A lone phenylalanine is the only aromatic residue in the site we are looking at, a mostly helical patch where greasy side chains sit among glutamates. The patch belongs to a bacterial acyl carrier protein, and our binder is a nanobody.

Here is the target: MAGDVRERVIKVVAETLNLEAGQIHDESKFVEDLGAESMQSVELIAAFEEEFDIEMDEEEALDVKTVGKAVDFIAAHLD

And here is the starting nanobody: EVQLVESGGRLVRTGGSLRLSCAASGFTISDYDMGWFRQAPGKEREVVAAIDSDLDDTYHADFVKGRFTISRDNAKNTVYLQMNSLKPEDTAVYYCAAWKLEDGWPVGLRWGQGTQVTVSS

Predicted structure:
Amino acid sequence: MAGDVRERVIKVVAETLNLEAGQIHDESKFVEDLGAESMQSVELIAAFEEEFDIEMDEEEALDVKTVGKAVDFIAAHLD
Amino acid sequence: EVQLVESGGRLVRTGGSLRLSCAASGFTISDYDMGWFRQAPGKEREVVAAIDSDLDDTYHADFVKGRFTISRDNAKNTVYLQMNSLKPEDTAVYYCAAWKLEDGWPVGLRWGQGTQVTVSS
């Protein structure tokens, strides 16, 4: 289940940022490491919310700036 | 209550023009970055254009560059998308969005309900 979340997160990131899955690691920062521009970052949040049927408040959004933190946040909210 | 309400979407012919409006209530748009996104059937939602809160710097996606122009009227609390030289591939539901950037990352993301634009041959 948590591994399923990670795979789905990686797929969303790869599609949104036009990357290969192999370029995406837990420690990858969306902006600094994966090159997300601010508009792509908005697209990414929207894609996470749509894929997992979740909402992020302002403080939560600040905590999910890396792939691994996004996975952790999403997994915690699917229970 | 915070709301974004899009309007102006309709059927237009290829080569035509259309102006979309996004009226905001419950907050002041001059404090927010604003943008237009679109989603065609079976496709992911994608950014079309954005305008920042402070400097009126604008972003336009490459696929609309030269054809679409984002603007805002703070007095009317409204953001616009002027769409020229429309193509069938511009057919989509167009969404208005508002957010703030904290350390380069968007927070407080709000969406409107969308307005349908259809471009016929």

Every structure and binding effect here is computed rather than measured, so any of them may be mistaken. Residues are numbered sequentially along each chain, with no antibody scheme. Each round alters the best design so far, which we call the template.

## Round 1

We begin with two changes in the binder's CDR3 loop, Leu101Lys and Leu109Phe. Leu101 rests against the target's Ser38, and Leu109 against its Val42 and Ile45.

Predicted binding is essentially unchanged, so the template stays. Lys101 finds no lasting partner, while Phe109 covers the same residues as the leucine did. The contact with Ser38 looks dispensable, though the two changes could offset each other.

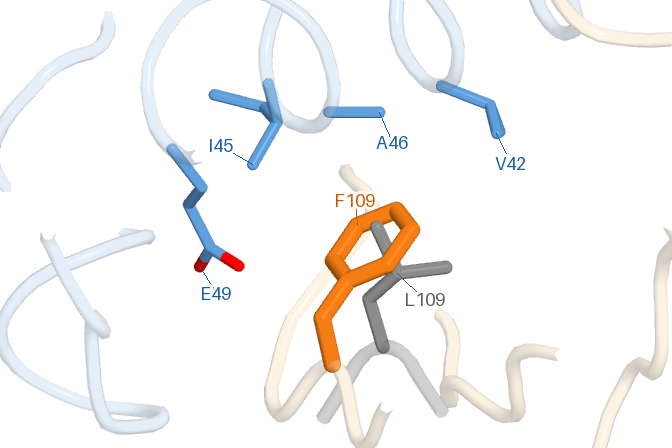
Leu109Phe, with the old side chain in gray, the new one in orange, and target residues Val42, Ile45, Ala46 and Glu49 in blue. Each close-up shows one of several predicted models, with close polar atoms joined by dashes; some don't hold up in repeat predictions, and the text doesn't count them.

## Round 2

Now take Leu109Phe alone, replacing the leucine that lies on the target's Val42 and Ile45.

The variant scores level with the template and is set aside. The ring keeps both contacts, so in this version of the loop, extra hydrophobic bulk seems tolerated but brings nothing.

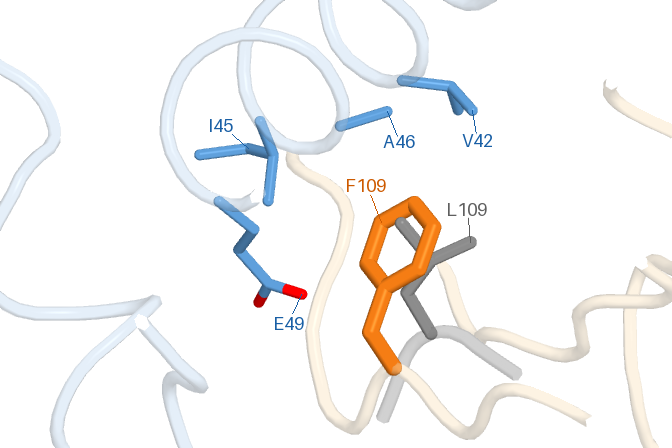
Leu109Phe beside target residues Val42, Ile45, Ala46 and Glu49.

## Round 3

Over in CDR2, Tyr59Asp replaces a tyrosine that leans on the target's Met39.

Predicted binding holds steady, and we keep the tyrosine. Aspartate still reaches Met39, which suggests that this contact does not require an aromatic ring.

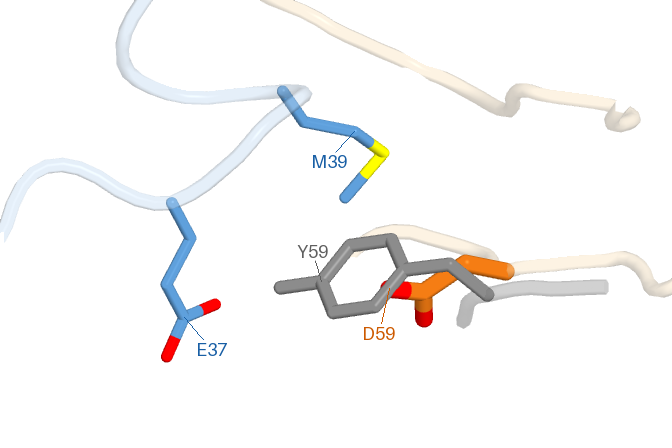
Tyr59Asp near target residues Glu37 and Met39.

## Round 4

Back in CDR3, we pair Gly104Glu with Leu109Ile. The glycine only grazes the target's Val31, and the leucine sits on its Val42 and Ile45.

Predicted binding is improved, and this becomes the template. Glu104 lies against the target's Val31 and Ser38, hydrogen-bonds to the backbone of Ser38, and uses its own backbone to bond with Ser41. Ile109 covers the target's Ile45 and Ala46. In the binder's framework, Trp111 gains a hydrogen bond to target Glu49, while Phe37 leaves target Val42. The new bonds plausibly anchor the loop, but we cannot divide the credit between the changes.

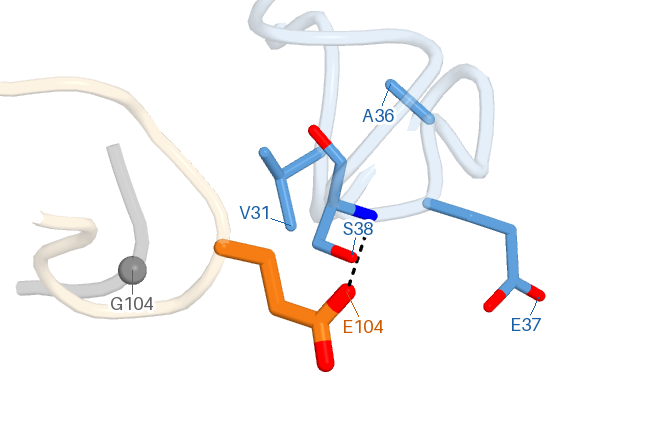
Gly104Glu among target residues Val31, Ala36, Glu37 and Ser38.

## Round 5

Next come Trp105Asn and Pro106Gln, both in CDR3. The tryptophan nestles among the target's Phe30, Val31, Ser41, Leu44, Ile45, Val64 and Lys65, and hydrogen-bonds to the backbone of its Ala61. The proline meets target Ser41, Val42 and Ile45.

This pair scores far below the template and is dropped. The variant cannot be placed reliably on the target, so we have no new contacts to read. Polar amides are probably poor substitutes for two rings on such a hydrophobic surface.

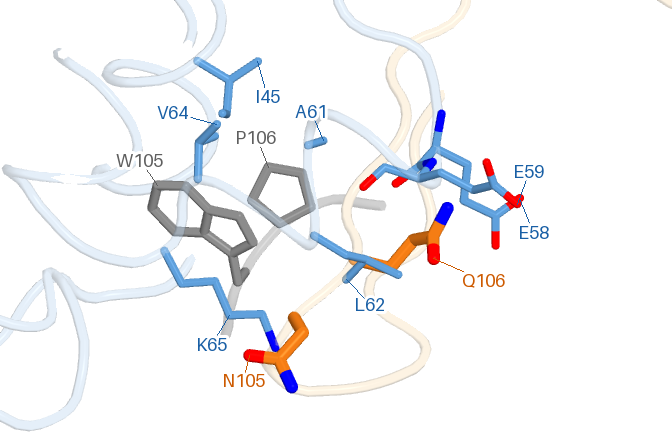
Trp105Asn and Pro106Gln laid onto the earlier design's pose, with target residues including Ile45, Ala61, Val64 and Lys65.

## Round 6

Glu104Lys reverses a charge in CDR3. The glutamate touches the target's Val31 and Ser38, with hydrogen bonds to Ser38 and Ser41.

Predicted binding is stronger, and we carry the lysine forward. It gives up Ser38, keeps Val31 and the backbone bond to Ser41, and forms a salt bridge with the target's Glu37. Either long side chain can lie along the valine, but only lysine complements the nearby acid, which is the likely advantage.

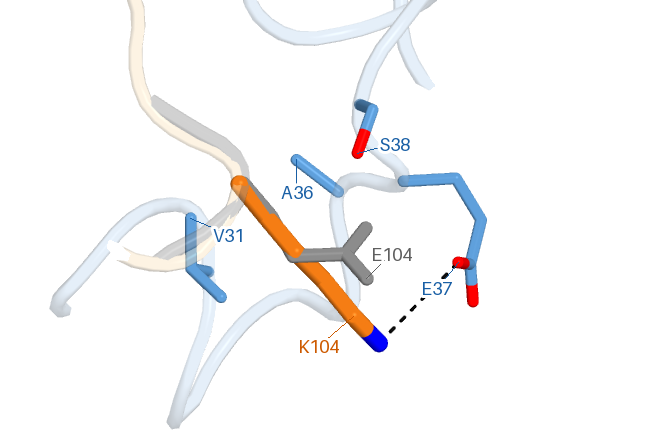
Glu104Lys with target residues Val31, Ala36, Glu37 and Ser38.

## Round 7

With Tyr59Arg, we return to the CDR2 tyrosine beside the target's Met39.

Predicted binding is reduced, so the tyrosine stays. Arginine still touches Met39, but the binder's Trp99 loses that methionine and its Lys104 loses target Val31. The gains, including a salt bridge from binder Asp103 to target Lys65, apparently fall short. Since aspartate was tolerated here, the trouble may be the long arginine disturbing its neighbours.

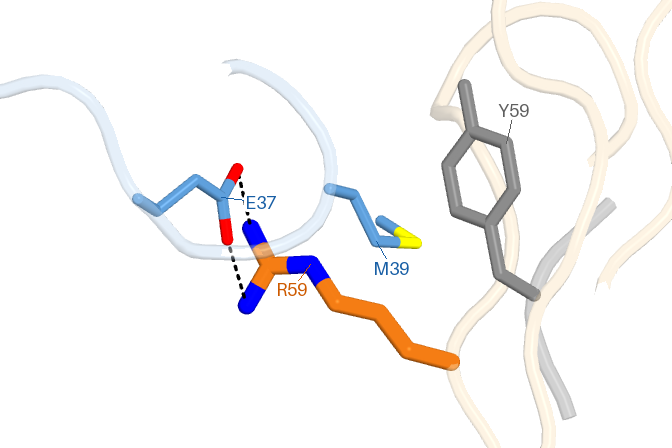
Tyr59Arg near target residues Glu37 and Met39.

## Round 8

Here Tyr59Val comes with Lys104Ser. The tyrosine contacts the target's Met39, and the lysine engages its Val31, Glu37 and Ser41.

Predicted binding is much weaker, and neither change is kept. Val59 maintains contact with Met39, but Ser104 merely brushes Val31, with both the salt bridge and the backbone bond gone. Those losses are a plausible cause, although the valine may contribute, as binder Trp99 again parts from Met39.

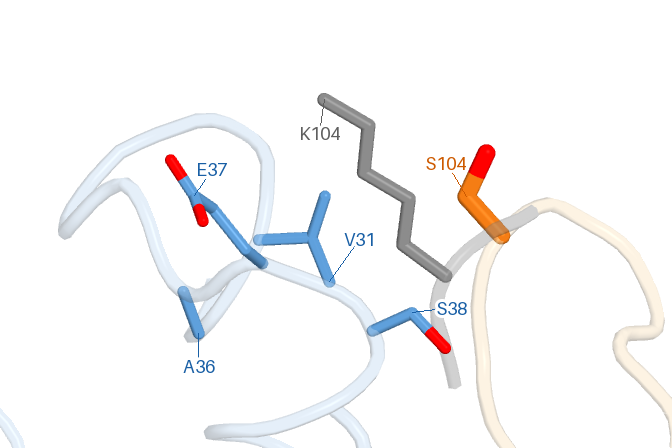
Lys104Ser with target residues Val31, Ala36, Glu37 and Ser38.

## Round 9

Further along CDR3, Val107Lys replaces a valine that rests on the target's Leu62.

The variant scores above the template and takes its place. Lys107 keeps Leu62, and also lies against the target's Glu58 and forms a salt bridge with it, while binder Arg110 loses its own bridge to that acid. Lysine seems to do two jobs, with its hydrocarbon stem standing in for valine and its tip pairing with the charge.

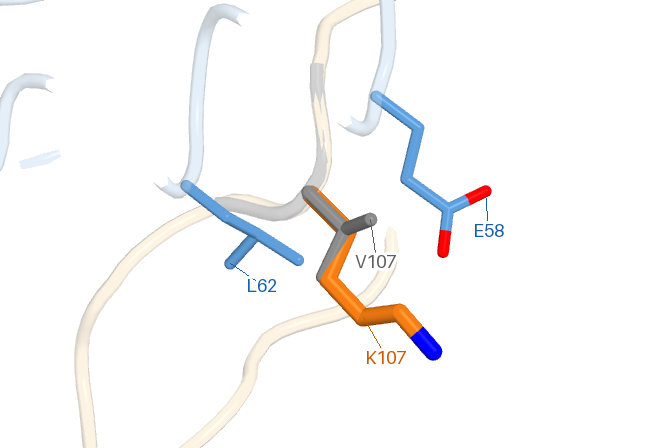
Val107Lys beside target residues Glu58 and Leu62.

## Round 10

Ile29Phe takes us to CDR1, where the isoleucine has no consistent contact with the target.

Predicted binding is about the same, and the template stands. Phenylalanine finds no partner either, which probably explains the result, despite added contacts elsewhere.

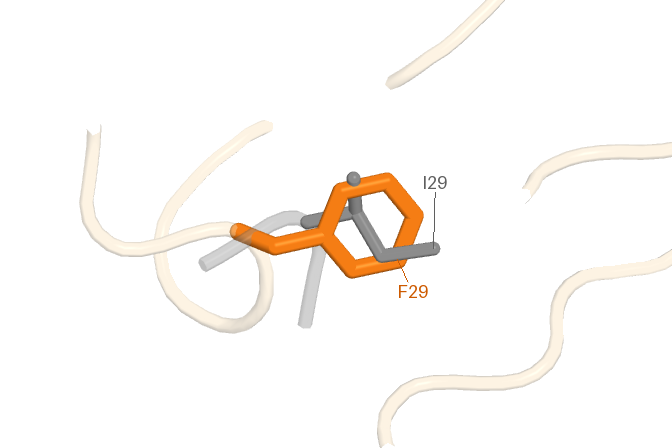
Ile29Phe, with no target residue close enough to be drawn.

## Round 11

Glu102Leu replaces a CDR3 glutamate that only skims the target's Leu62.

Predicted binding is sharply reduced, and we keep the glutamate. No dependable arrangement of the complex emerges, and so faint a contact does not explain the loss. Perhaps the glutamate helps the loop hold its shape.

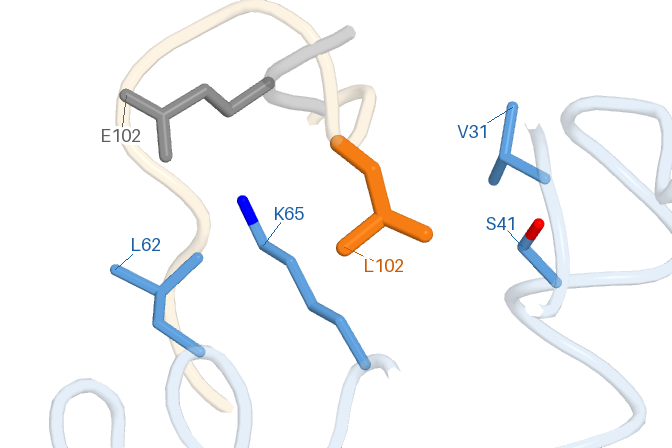
Glu102Leu laid onto the earlier design's pose, with target residues Val31, Ser41, Leu62 and Lys65.

## Round 12

Now consider Pro106Val, at the CDR3 proline that sits against the target's Ser41, Val42 and Ile45.

It scores far below the template and is discarded. Valine touches the same residues and even adds a backbone hydrogen bond to Ser41, so the contacts do not account for this. Proline restricts the backbone, and that stiffness may be what the loop needs.

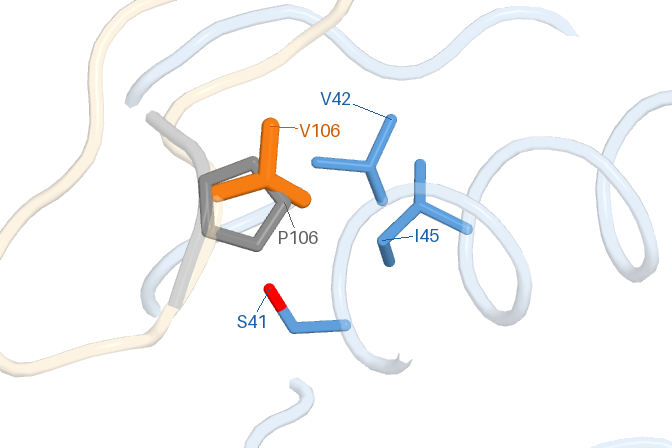
Pro106Val against target residues Ser41, Val42 and Ile45.

## Round 13

Ile109Phe puts a ring where the binder's isoleucine meets the target's Ile45 and Ala46.

Predicted binding is far weaker, so isoleucine remains. The modelled complex is too uncertain to give contacts. Recall that phenylalanine was harmless here in the starting design, so size alone cannot be the answer. With positions 104 and 107 changed, the loop may sit in a way that leaves less room for it.

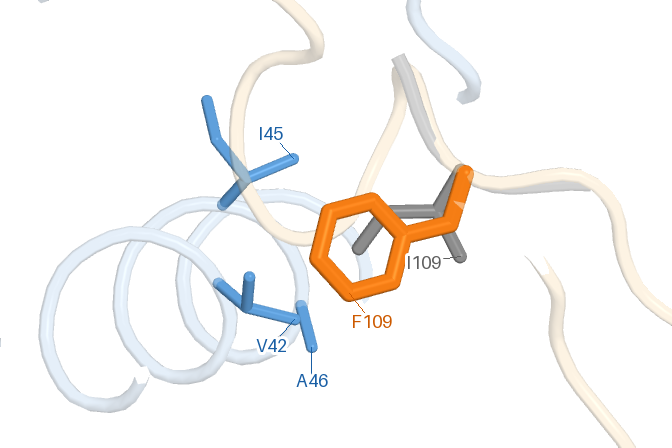
Ile109Phe laid onto the earlier design's pose, with target residues Val42, Ile45 and Ala46.

## Round 14

Trp105Asp changes the CDR3 tryptophan alone. In this template it contacts the target's Phe30, Ser41, Leu44, Ile45, Leu62, Val64 and Lys65, and bonds to the backbone of Ala61.

The result falls far below the template, which we retain. Again there is no trustworthy placement. A short, charged side chain presumably leaves the hydrophobic pocket unfilled and is costly to bury, in line with round 5.

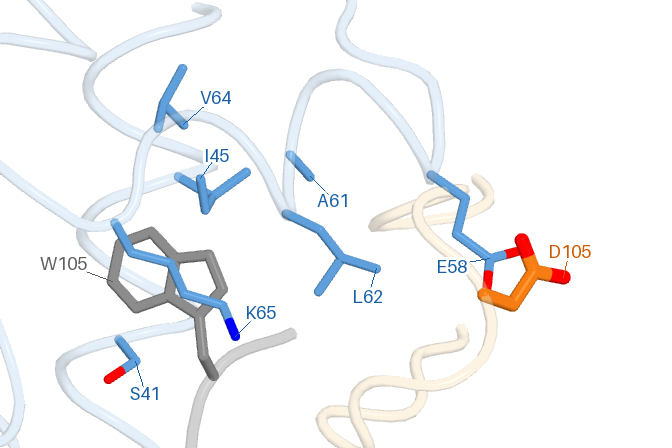
Trp105Asp laid onto the earlier design's pose, with target residues including Ser41, Ile45, Ala61, Leu62 and Val64.

## Round 15

Gly108Ile adds a branched side chain to CDR3, where glycine lightly touches the target's Met56 and Ala61.

Predicted binding is greatly reduced, and glycine stays. Ile108 hardly reaches the target's Leu62. Among other shifts, binder Pro106 loses target Ile45, and binder Lys107 loses its salt bridge to Glu58. Glycine may permit a turn or close approach that isoleucine cannot.

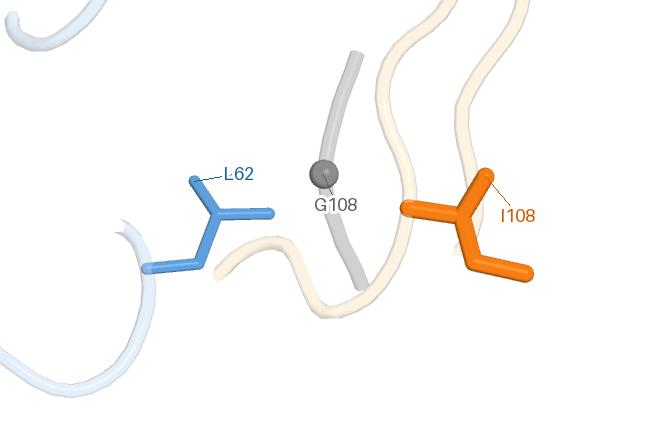
Gly108Ile near target residue Leu62, with the old binder laid onto the new pose.

## Round 16

We combine Lys104Asn with Ile109Phe. The lysine engages the target's Val31, Glu37 and Ser41, and the isoleucine covers its Ile45 and Ala46.

Together they make predicted binding much weaker, and both are dropped. Asn104 keeps Val31 and the backbone bond to Ser41, but has no salt bridge. Phe109 moves to target Val42, and binder Lys107 loses target Glu58. Losing both bridges probably hurts, but phenylalanine alone was already very costly, so the asparagine's share is unknown.

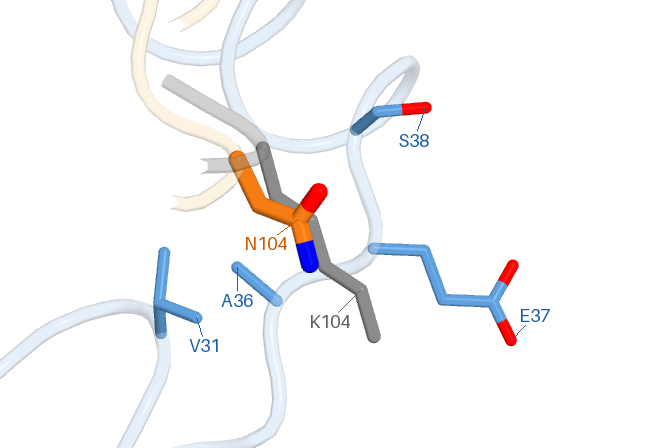
Lys104Asn with target residues Val31, Ala36, Glu37 and Ser38.

## Round 17

Leu101Ile and Asp103Arg both alter CDR3. In this template the leucine just grazes the target's Ser38 and Val42, and the aspartate its Val31.

Predicted binding is effectively unchanged, and so the template holds. Ile101 settles against Ser38, while Arg103 only brushes Val31. Added positive charge seems to offer little when it finds no acid to pair with.

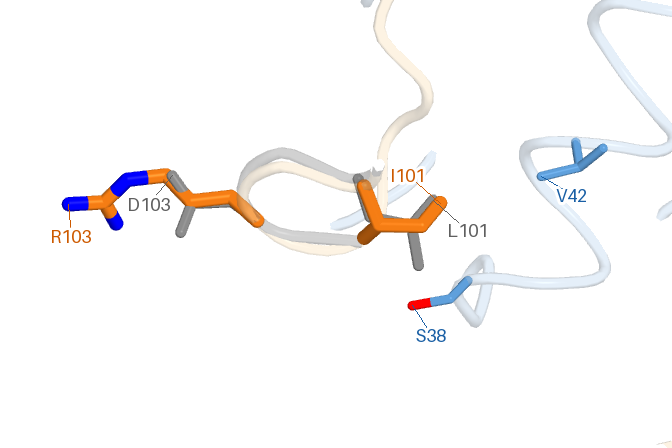
Leu101Ile and Asp103Arg near target residues Ser38 and Val42.

## What this target wants

The best design is the template from round 9. It carries Gly104Lys, Val107Lys and Leu109Ile, its predicted binding is far stronger than the start's, and its interface is modelled with confidence.

Here is its sequence: EVQLVESGGRLVRTGGSLRLSCAASGFTISDYDMGWFRQAPGKEREVVAAIDSDLDDTYHADFVKGRFTISRDNAKNTVYLQMNSLKPEDTAVYYCAAWKLEDKWPKGIRWGQGTQVTVSS

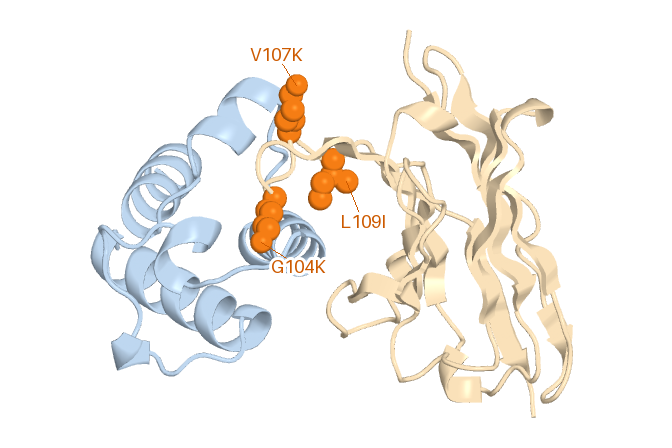
The whole final complex, with the target in pale blue, the binder in pale orange, and side chains that differ from the start as orange spheres.

The predictions favor a hydrophobic centre in CDR3: Trp105 in the pocket by the target's Phe30, Pro106 against its Val42 and Ile45, and Ile109 over its Ile45 and Ala46. Flanking the tryptophan, they favor lysines at 104 and 107, whose stems lie on target Val31 and Leu62 and whose charges meet Glu37 and Glu58. Around this centre, the binder's Val47, Ala50, Tyr59 and Trp99 gather on target Met39, while its framework Gln39 and Trp111 hydrogen-bond to target Glu50 and Glu49.

They disfavor small polar residues at binder position 105, arginine at 59 and, once the lysines are in place, phenylalanine at 109. They also favor leaving Glu102, Pro106 and Gly108 alone, possibly because these shape the loop. A residue that hardly meets the target can still matter a great deal to predicted binding.